# Nanobody mutations against a bacterial DUF7662 domain-containing protein

Target, a DUF7662 domain-containing protein: MSKYDPLRDHLAELGKETLTMTFSEVGRCVGGLPKSSEIHRAWWANEANPHGHVQARAWMDAGYAAEPDMARRRVTFRKVGR

Starting nanobody, numbered sequentially along the chain: QVQLQESGGGLEQPGGSLRLSCATSGVSDSIIYLGWYRQAPGKQRELVATFLGGVTENYADFVEGRFTISRDNAKNTVYLQMNGLRPEDTAVYYCHAYLFYAGSGSSVRYWGQGTQVTVSS

Co-folded model of the target and the binder:
């Protein structure tokens, strides 16, 4: 029951090999993004630790890795194997 | 409270067209999804097309540009224009709302009763 669960669901249900979303679109999906997501590339890090980034768990649980483009304020989610 | 009522299904020939309508009520809060899913016999329900965040159109790959989602906010209605119909589009089509309630912090999915689309082979 994470704020980011709708992003996990969106990625899993569309199931595309890659999906590019603006930061604004991600925010609309999850009820807003914190400022750090738009300032720090590290916010989008693909870290799989037990108490790590709850946002990263959303896309990683759906089977994706995030590739942010901070200059264009968008992120590409790429399906990683199984 | 939230009600979704589909109409517009029917029998069509391959290559034909149908327009599905979904009358909505109670869909005034934060929208995660508003759109269409389908379920064919023996298969799992699958996303067809949705408005992400109430705004951004998203389509399943199998749509291949043949279907268009739209909405008329004055009529509280969501549409699915289905062109180039194929036998594999045969399914029950469901209107779907996935809403976020800030007060409770909950996300809830709502489903219409479905409308049958049948494309003869």
């Amino acid at each position: 029951m994470s704020k980011y669960d709708p992003l996990r669901d969106h990625l899993a249900e569309l199931g595309k090999e890659t999906l590019t979303m603006t930061f604004s679109e991600v925010g609309r999906c999850v009820g807003g993004l914190p400022k750090s997501s738009e300032i720090h590339r590290a916010w989008w890090a693909n870290e799989a630790n037990p108490h790590g980034h709850v946002q990263a768990r959303a896309w990683m649980d759906a089977g994706y890795a995030a590739e942010p483009d901070m200059a264009r304020r968008r992120v590409t989610f790429r399906k990683v194997g199984r | 409270q939230v009600q979704l009522q589909e109409s517009g299904g029917g029998l069509e020939q391959p290559g034909g067209s149908l327009r599905l309508s979904c009358a909505t009520s109670g869909v005034s809060d934060s929208i995660i999804y508003l759109g269409w899913y389908r379920q064919a016999p023996g298969k799992q329900r699958e996303l067809v097309a949705t408005f992400l965040g109430g705004v951004t159109e998203n389509y399943a790959d199998f749509v291949e540009g043949r279907f268009t989602i739209s909405r008329d906010n004055a009529k509280n209605t969501v549409y699915l224009q289905m062109n180039g119909l194929r036998p594999e589009d045969t399914a029950v089509y469901y209107c779907h709302a996935y809403l976020f309630y800030a007060g409770s912090g909950s996300s809830v999915r709502y489903w219409g009763q479905g409308t049958q689309v049948t494309v003869s082979s």

All structures and effects on binding here are computed predictions, not measurements.

## Step 1: N58F+Y59N

The CDR2 pair N58F+Y59N ranks lower than the starting design and is dropped. Originally, binder Asn58 rests against target His10 and Leu14, while binder Tyr59 makes a backbone hydrogen bond with target Lys16. The mutant cannot be placed reliably on the target. Phenylalanine may be too bulky at 58, or losing the ring at 59 may unsettle the strand, but the two effects cannot be separated.

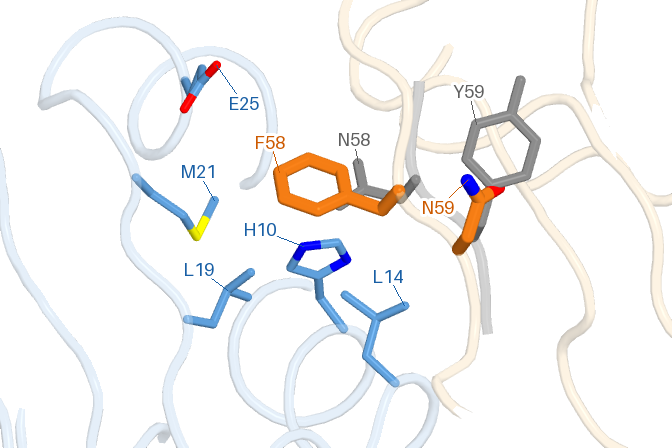
N58F+Y59N, with old side chains in gray, new ones in orange, and target His10, Leu14, Leu19, Met21 and Glu25 in blue. Only one of the repeated predictions is pictured each time, with dashes for its possible hydrogen bonds; the text counts only contacts that most of the models share.

## Step 2: R109E

R109E, in CDR3, is predicted to diminish binding sharply, so the arginine stays. Binder Arg109 forms salt bridges with Asp9 and Glu13, one turn apart on a target helix. With glutamate, no dependable binding arrangement emerges, probably because both bridges are gone and a negative charge would face two others.

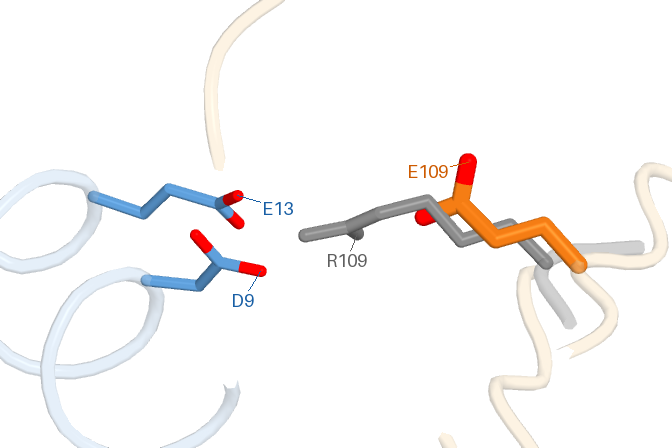
R109E overlaid on the earlier pose, with target Asp9 and Glu13.

## Step 3: L52Q

With L52Q in CDR2, the design ranks far lower and is discarded. Binder Leu52 sits against target His10 and Cys29, spanning two helices, whereas the mutant's position on the target is uncertain. Glutamine has a similar size but a polar tip, which presumably suits this packing site poorly.

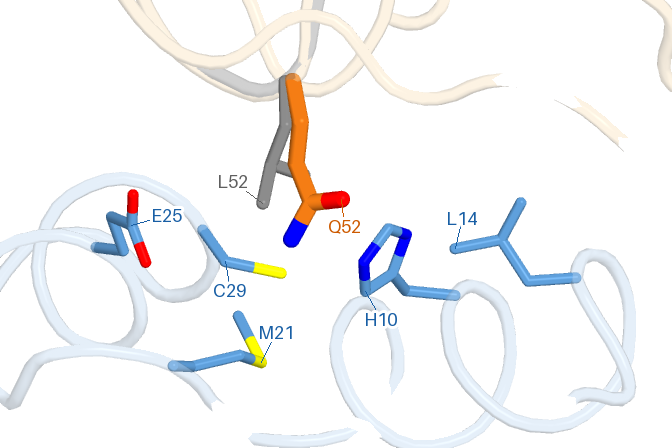
L52Q overlaid on the earlier pose, with target His10, Leu14, Met21, Glu25 and Cys29.

## Step 4: S106G

S106G is predicted to boost binding and gives a new running best. Neither serine nor glycine at this CDR3 position touches the target consistently, so the contacts do not explain the gain. Glycine allows backbone angles that are costly for other residues and may let the loop settle more easily.

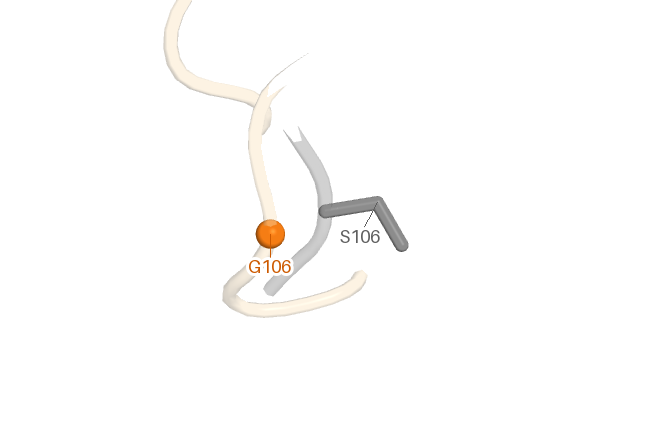
S106G, with no target residue near enough to draw.

## Step 5: L52I+R109N

L52I+R109N ranks far below the running best and is not kept. The mutant has no well-defined placement. Asparagine lacks the charge that binder Arg109 offers to target Asp9 and Glu13, and isoleucine branches closer to the backbone than leucine, which could spoil the fit against target His10 and Cys29. Either mutation, or both, could be responsible.

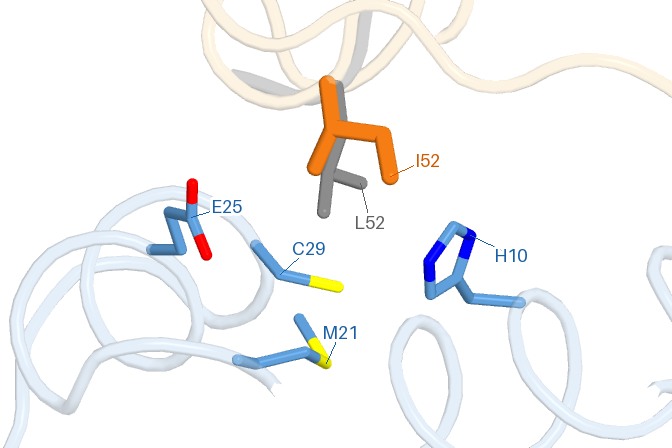
L52I overlaid on the earlier pose, with target His10, Met21, Glu25 and Cys29.

## Step 6: V55I+Y101I

V55I+Y101I ranks higher, and both mutations join S106G in the running best. In CDR2, binder Ile55 lies against target Arg28 as valine did, and its extra carbon may cover more of the arginine's aliphatic stem. Position 101 in CDR3 has no lasting target contact with either side chain. It could still influence loop shape, so neither mutation can take the credit alone.

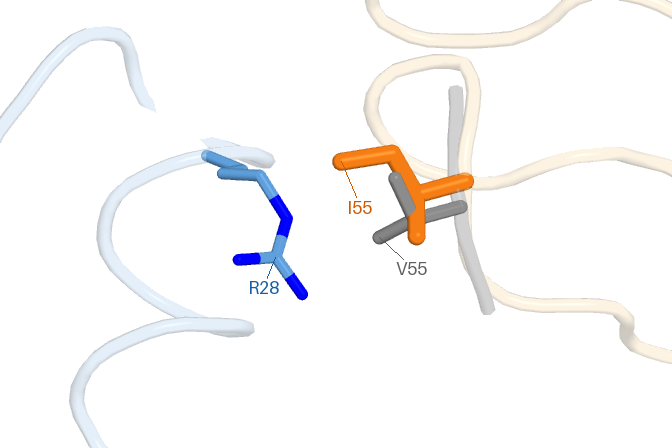
V55I beside target Arg28.

## Step 7: I32L

The CDR1 mutation I32L is predicted to diminish binding greatly and is rejected. Binder Ile32 leans on target Pro6, but with leucine the nanobody no longer docks convincingly. Because the two side chains are equally large and both hydrophobic, the likely issue is shape: isoleucine's beta branch may fit the proline or support the loop better.

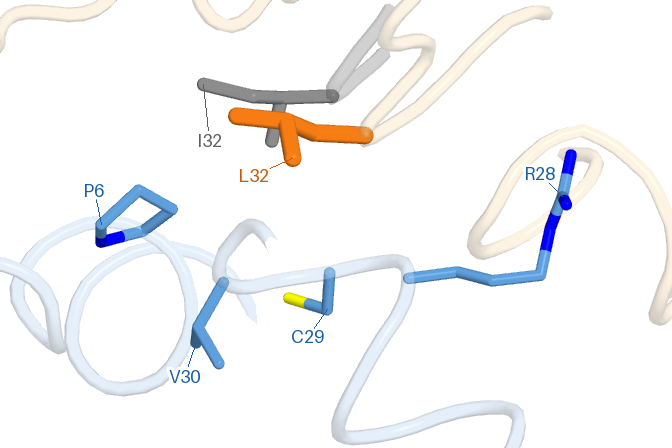
I32L with target Pro6, Arg28, Cys29 and Val30.

## Step 8: Y98R

Y98R, in CDR3, ranks far lower, and tyrosine is retained. Binder Tyr98 touches target Pro6 and hydrogen-bonds to target Asp9. Arginine keeps the proline contact and forms a salt bridge with the aspartate. Elsewhere, binder Tyr37 gains packing against target Glu13, and binder Tyr33 loses its hydrogen bond to target His10.

These contacts do not clearly account for so large a drop. A flexible charged chain may be a poor substitute for a rigid ring, particularly when binder Arg109 already pairs with the same aspartate.

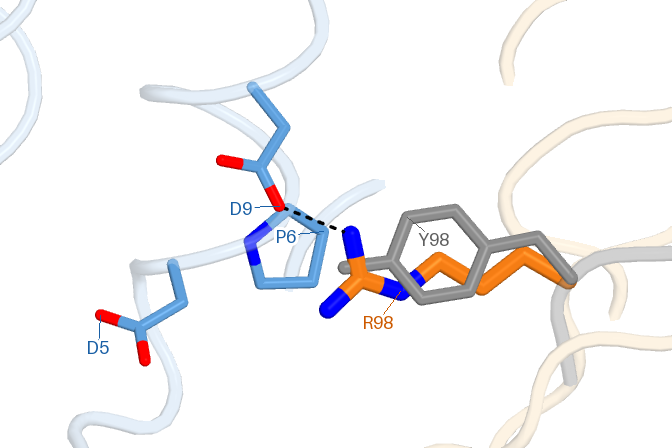
Y98R with target Asp5, Pro6 and Asp9.

## Step 9: F100H

F100H, in CDR3, is predicted to boost binding and is carried forward. Binder Phe100 lies against target Val30 and Gly31. Histidine preserves that packing and adds hydrogen bonds to the backbone of target Arg28, Cys29 and Gly31. Binder Tyr37 and Thr56 also gain packing against target Glu13 and Glu25, respectively.

A target helix ends here, and helix C-termini expose carbonyl groups that lack partners. Histidine can donate hydrogen bonds to them while still presenting a flat ring, which plausibly explains its advantage.

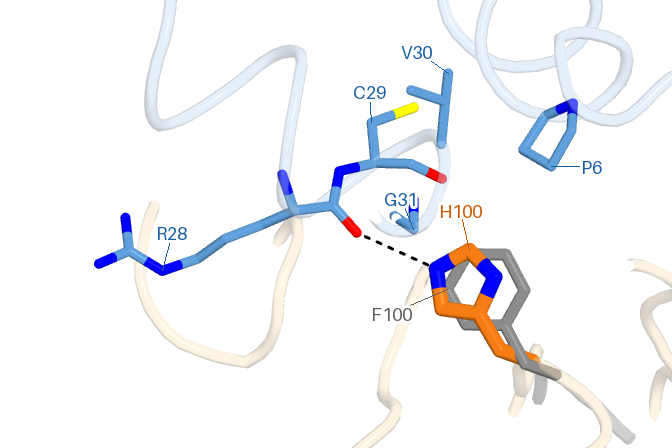
F100H with target Pro6, Arg28, Cys29, Val30 and Gly31.

## Step 10: S28T

S28T leaves the ranking essentially unchanged and is not adopted. This binder CDR1 position has no persistent target contact as serine or threonine, so the added methyl group probably has little to act on.

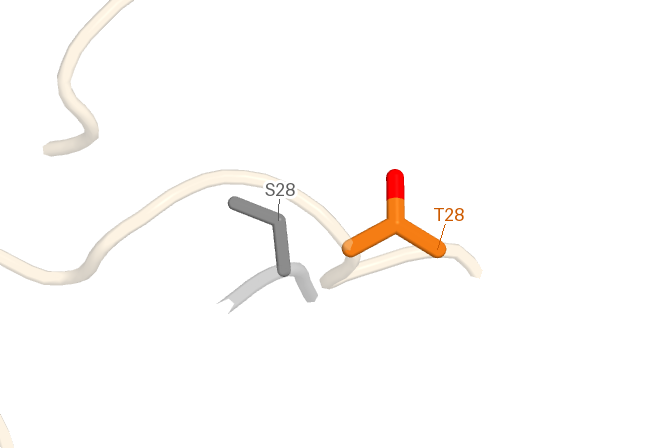
S28T, with no target residue within drawing range.

## Step 11: G53A

The design with G53A ranks lower, so glycine remains in CDR2. Binder Gly53 only grazes target Arg28. Alanine makes fuller contact with that arginine, but binder His100 loses its hydrogen bond to the backbone of target Gly31. The methyl group may nudge the helix end away from CDR3, costing more than the new packing provides.

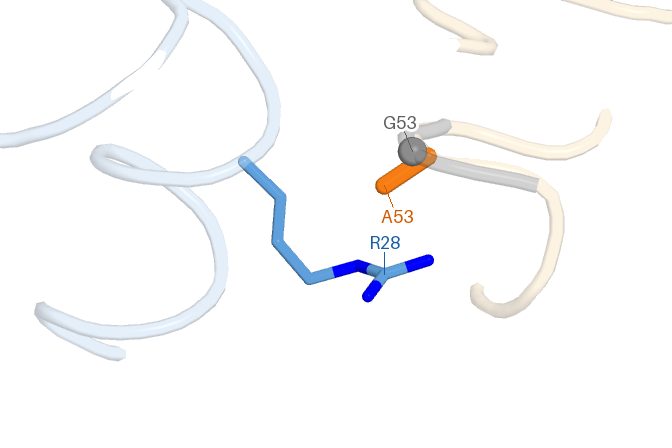
G53A beside target Arg28.

## Step 12: Y33S

Predicted binding is about the same with Y33S, and the running best stands. Binder Tyr33, in CDR1, both packs against and hydrogen-bonds to target His10, while serine makes no stable contact. These interactions apparently add little net benefit, which also makes the lost hydrogen bond an unlikely explanation for step 8.

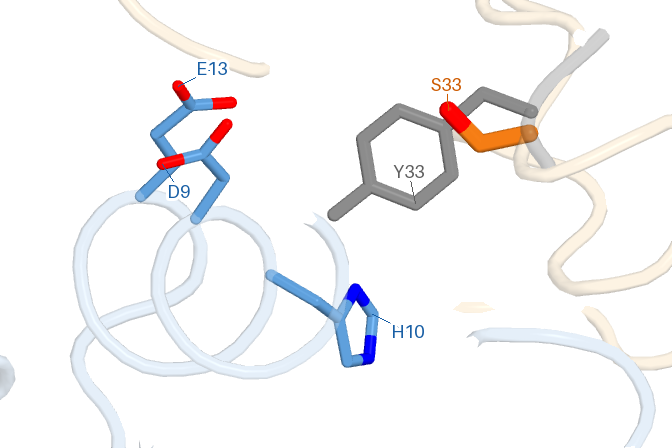
Y33S with target Asp9, His10 and Glu13.

## Step 13: S107T

S107T ranks roughly level with the running best and is left out. Serine and threonine at this CDR3 position both merely brush target Pro6, consistent with a peripheral site that tolerates a small change.

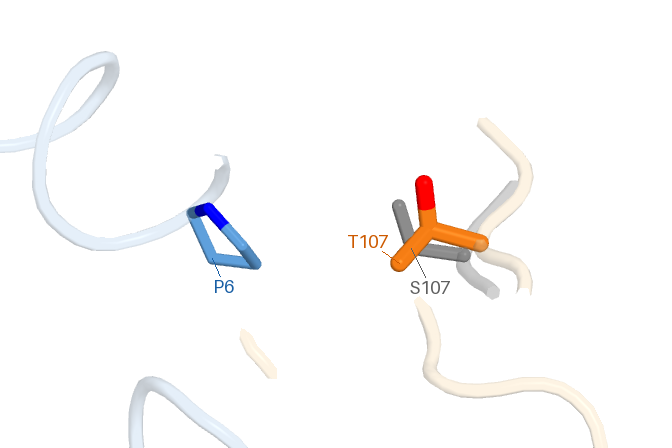
S107T near target Pro6.

## Step 14: N58V

N58V makes little difference to predicted binding and is not carried forward. Valine maintains the asparagine's packing against target His10 and Leu14, although the backbone hydrogen bond between binder Tyr59 and target Lys16 disappears. A compact side chain seems sufficient at 58, with or without an amide.

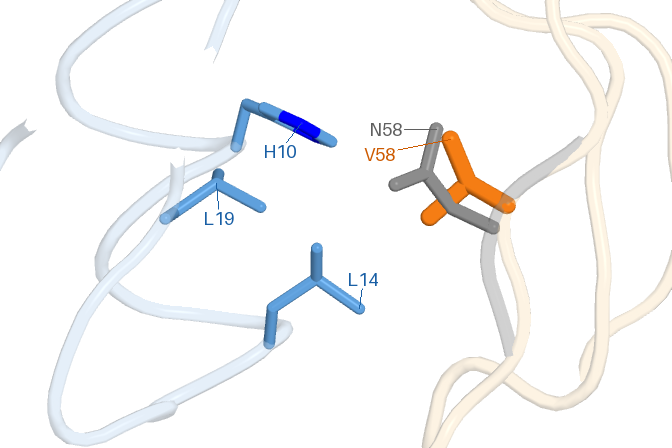
N58V with target His10, Leu14 and Leu19.

## Step 15: Y33F

The ranking holds about steady with Y33F, so Tyr33 stays in the binder. Phenylalanine still rests on target His10 but lacks the hydroxyl for the hydrogen bond. Packing against target Glu13 passes from binder Tyr37 to binder Leu47. As with Y33S, the hydrogen bond appears dispensable.

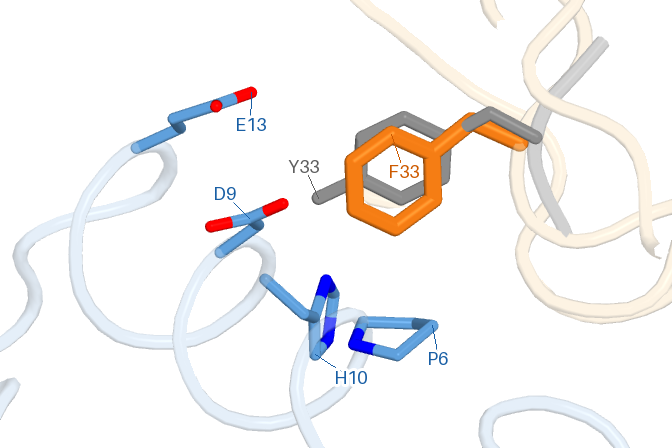
Y33F with target Pro6, Asp9, His10 and Glu13.

## Step 16: N58H+R109T

N58H+R109T is predicted to diminish binding severely and is discarded. No trustworthy pose is found. Threonine cannot replace the salt bridges from binder Arg109 to target Asp9 and Glu13, and histidine at 58 may crowd target His10 and Leu14, where asparagine fits. Loss of the positive charge would agree with steps 2 and 5, although this pair does not isolate it.

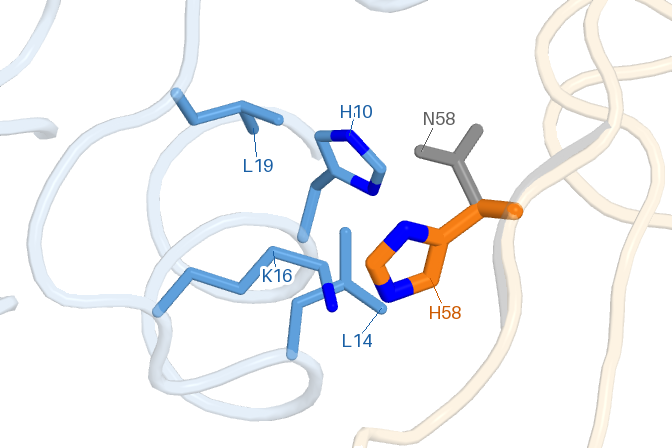
N58H overlaid on the earlier pose, with target His10, Leu14, Lys16 and Leu19.

## Final design: V55I+F100H+Y101I+S106G

The best design overall is the one from step 9. It ranks far higher than the start, and its interface is predicted with confidence.

Final sequence: QVQLQESGGGLEQPGGSLRLSCATSGVSDSIIYLGWYRQAPGKQRELVATFLGGITENYADFVEGRFTISRDNAKNTVYLQMNGLRPEDTAVYYCHAYLHIAGSGGSVRYWGQGTQVTVSS

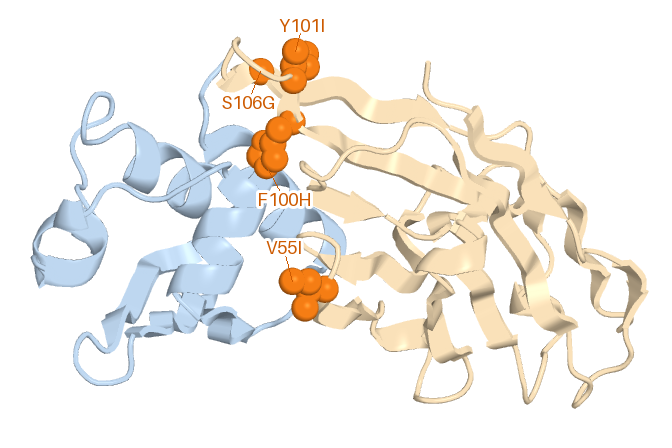
The final complex, with the target in pale blue, the binder in pale orange and side chains that differ from the start as orange spheres.

## What this target wants from a binder

The predictions favor a positive charge at binder position 109, facing target Asp9 and Glu13; every variant lacking that arginine ranks far lower. They also favor well-fitted packing from binder Ile32 on target Pro6, binder Leu52 on target His10 and Cys29, and binder Tyr98 on target Pro6 and Asp9. At the target's helix end, from Arg28 to Gly31, they prefer a ring that donates hydrogen bonds, as binder His100 does.

Elsewhere in the binder, glycine is favored at 53 and 106, and isoleucines at 55 and 101 are favored as a pair. Position 58 accepts compact asparagine or valine, position 33 accepts serine or phenylalanine, and 28 and 107 tolerate threonine. Framework Tyr37 and Asp61 bond to target Glu13 and Lys16, respectively, but their importance is untested.

The predictions argue against removing the charge at 109, polar glutamine at 52, arginine at 98, and even changes as small as leucine at 32 or alanine at 53. Rings at 58 are suspect, though they appear only alongside other mutations.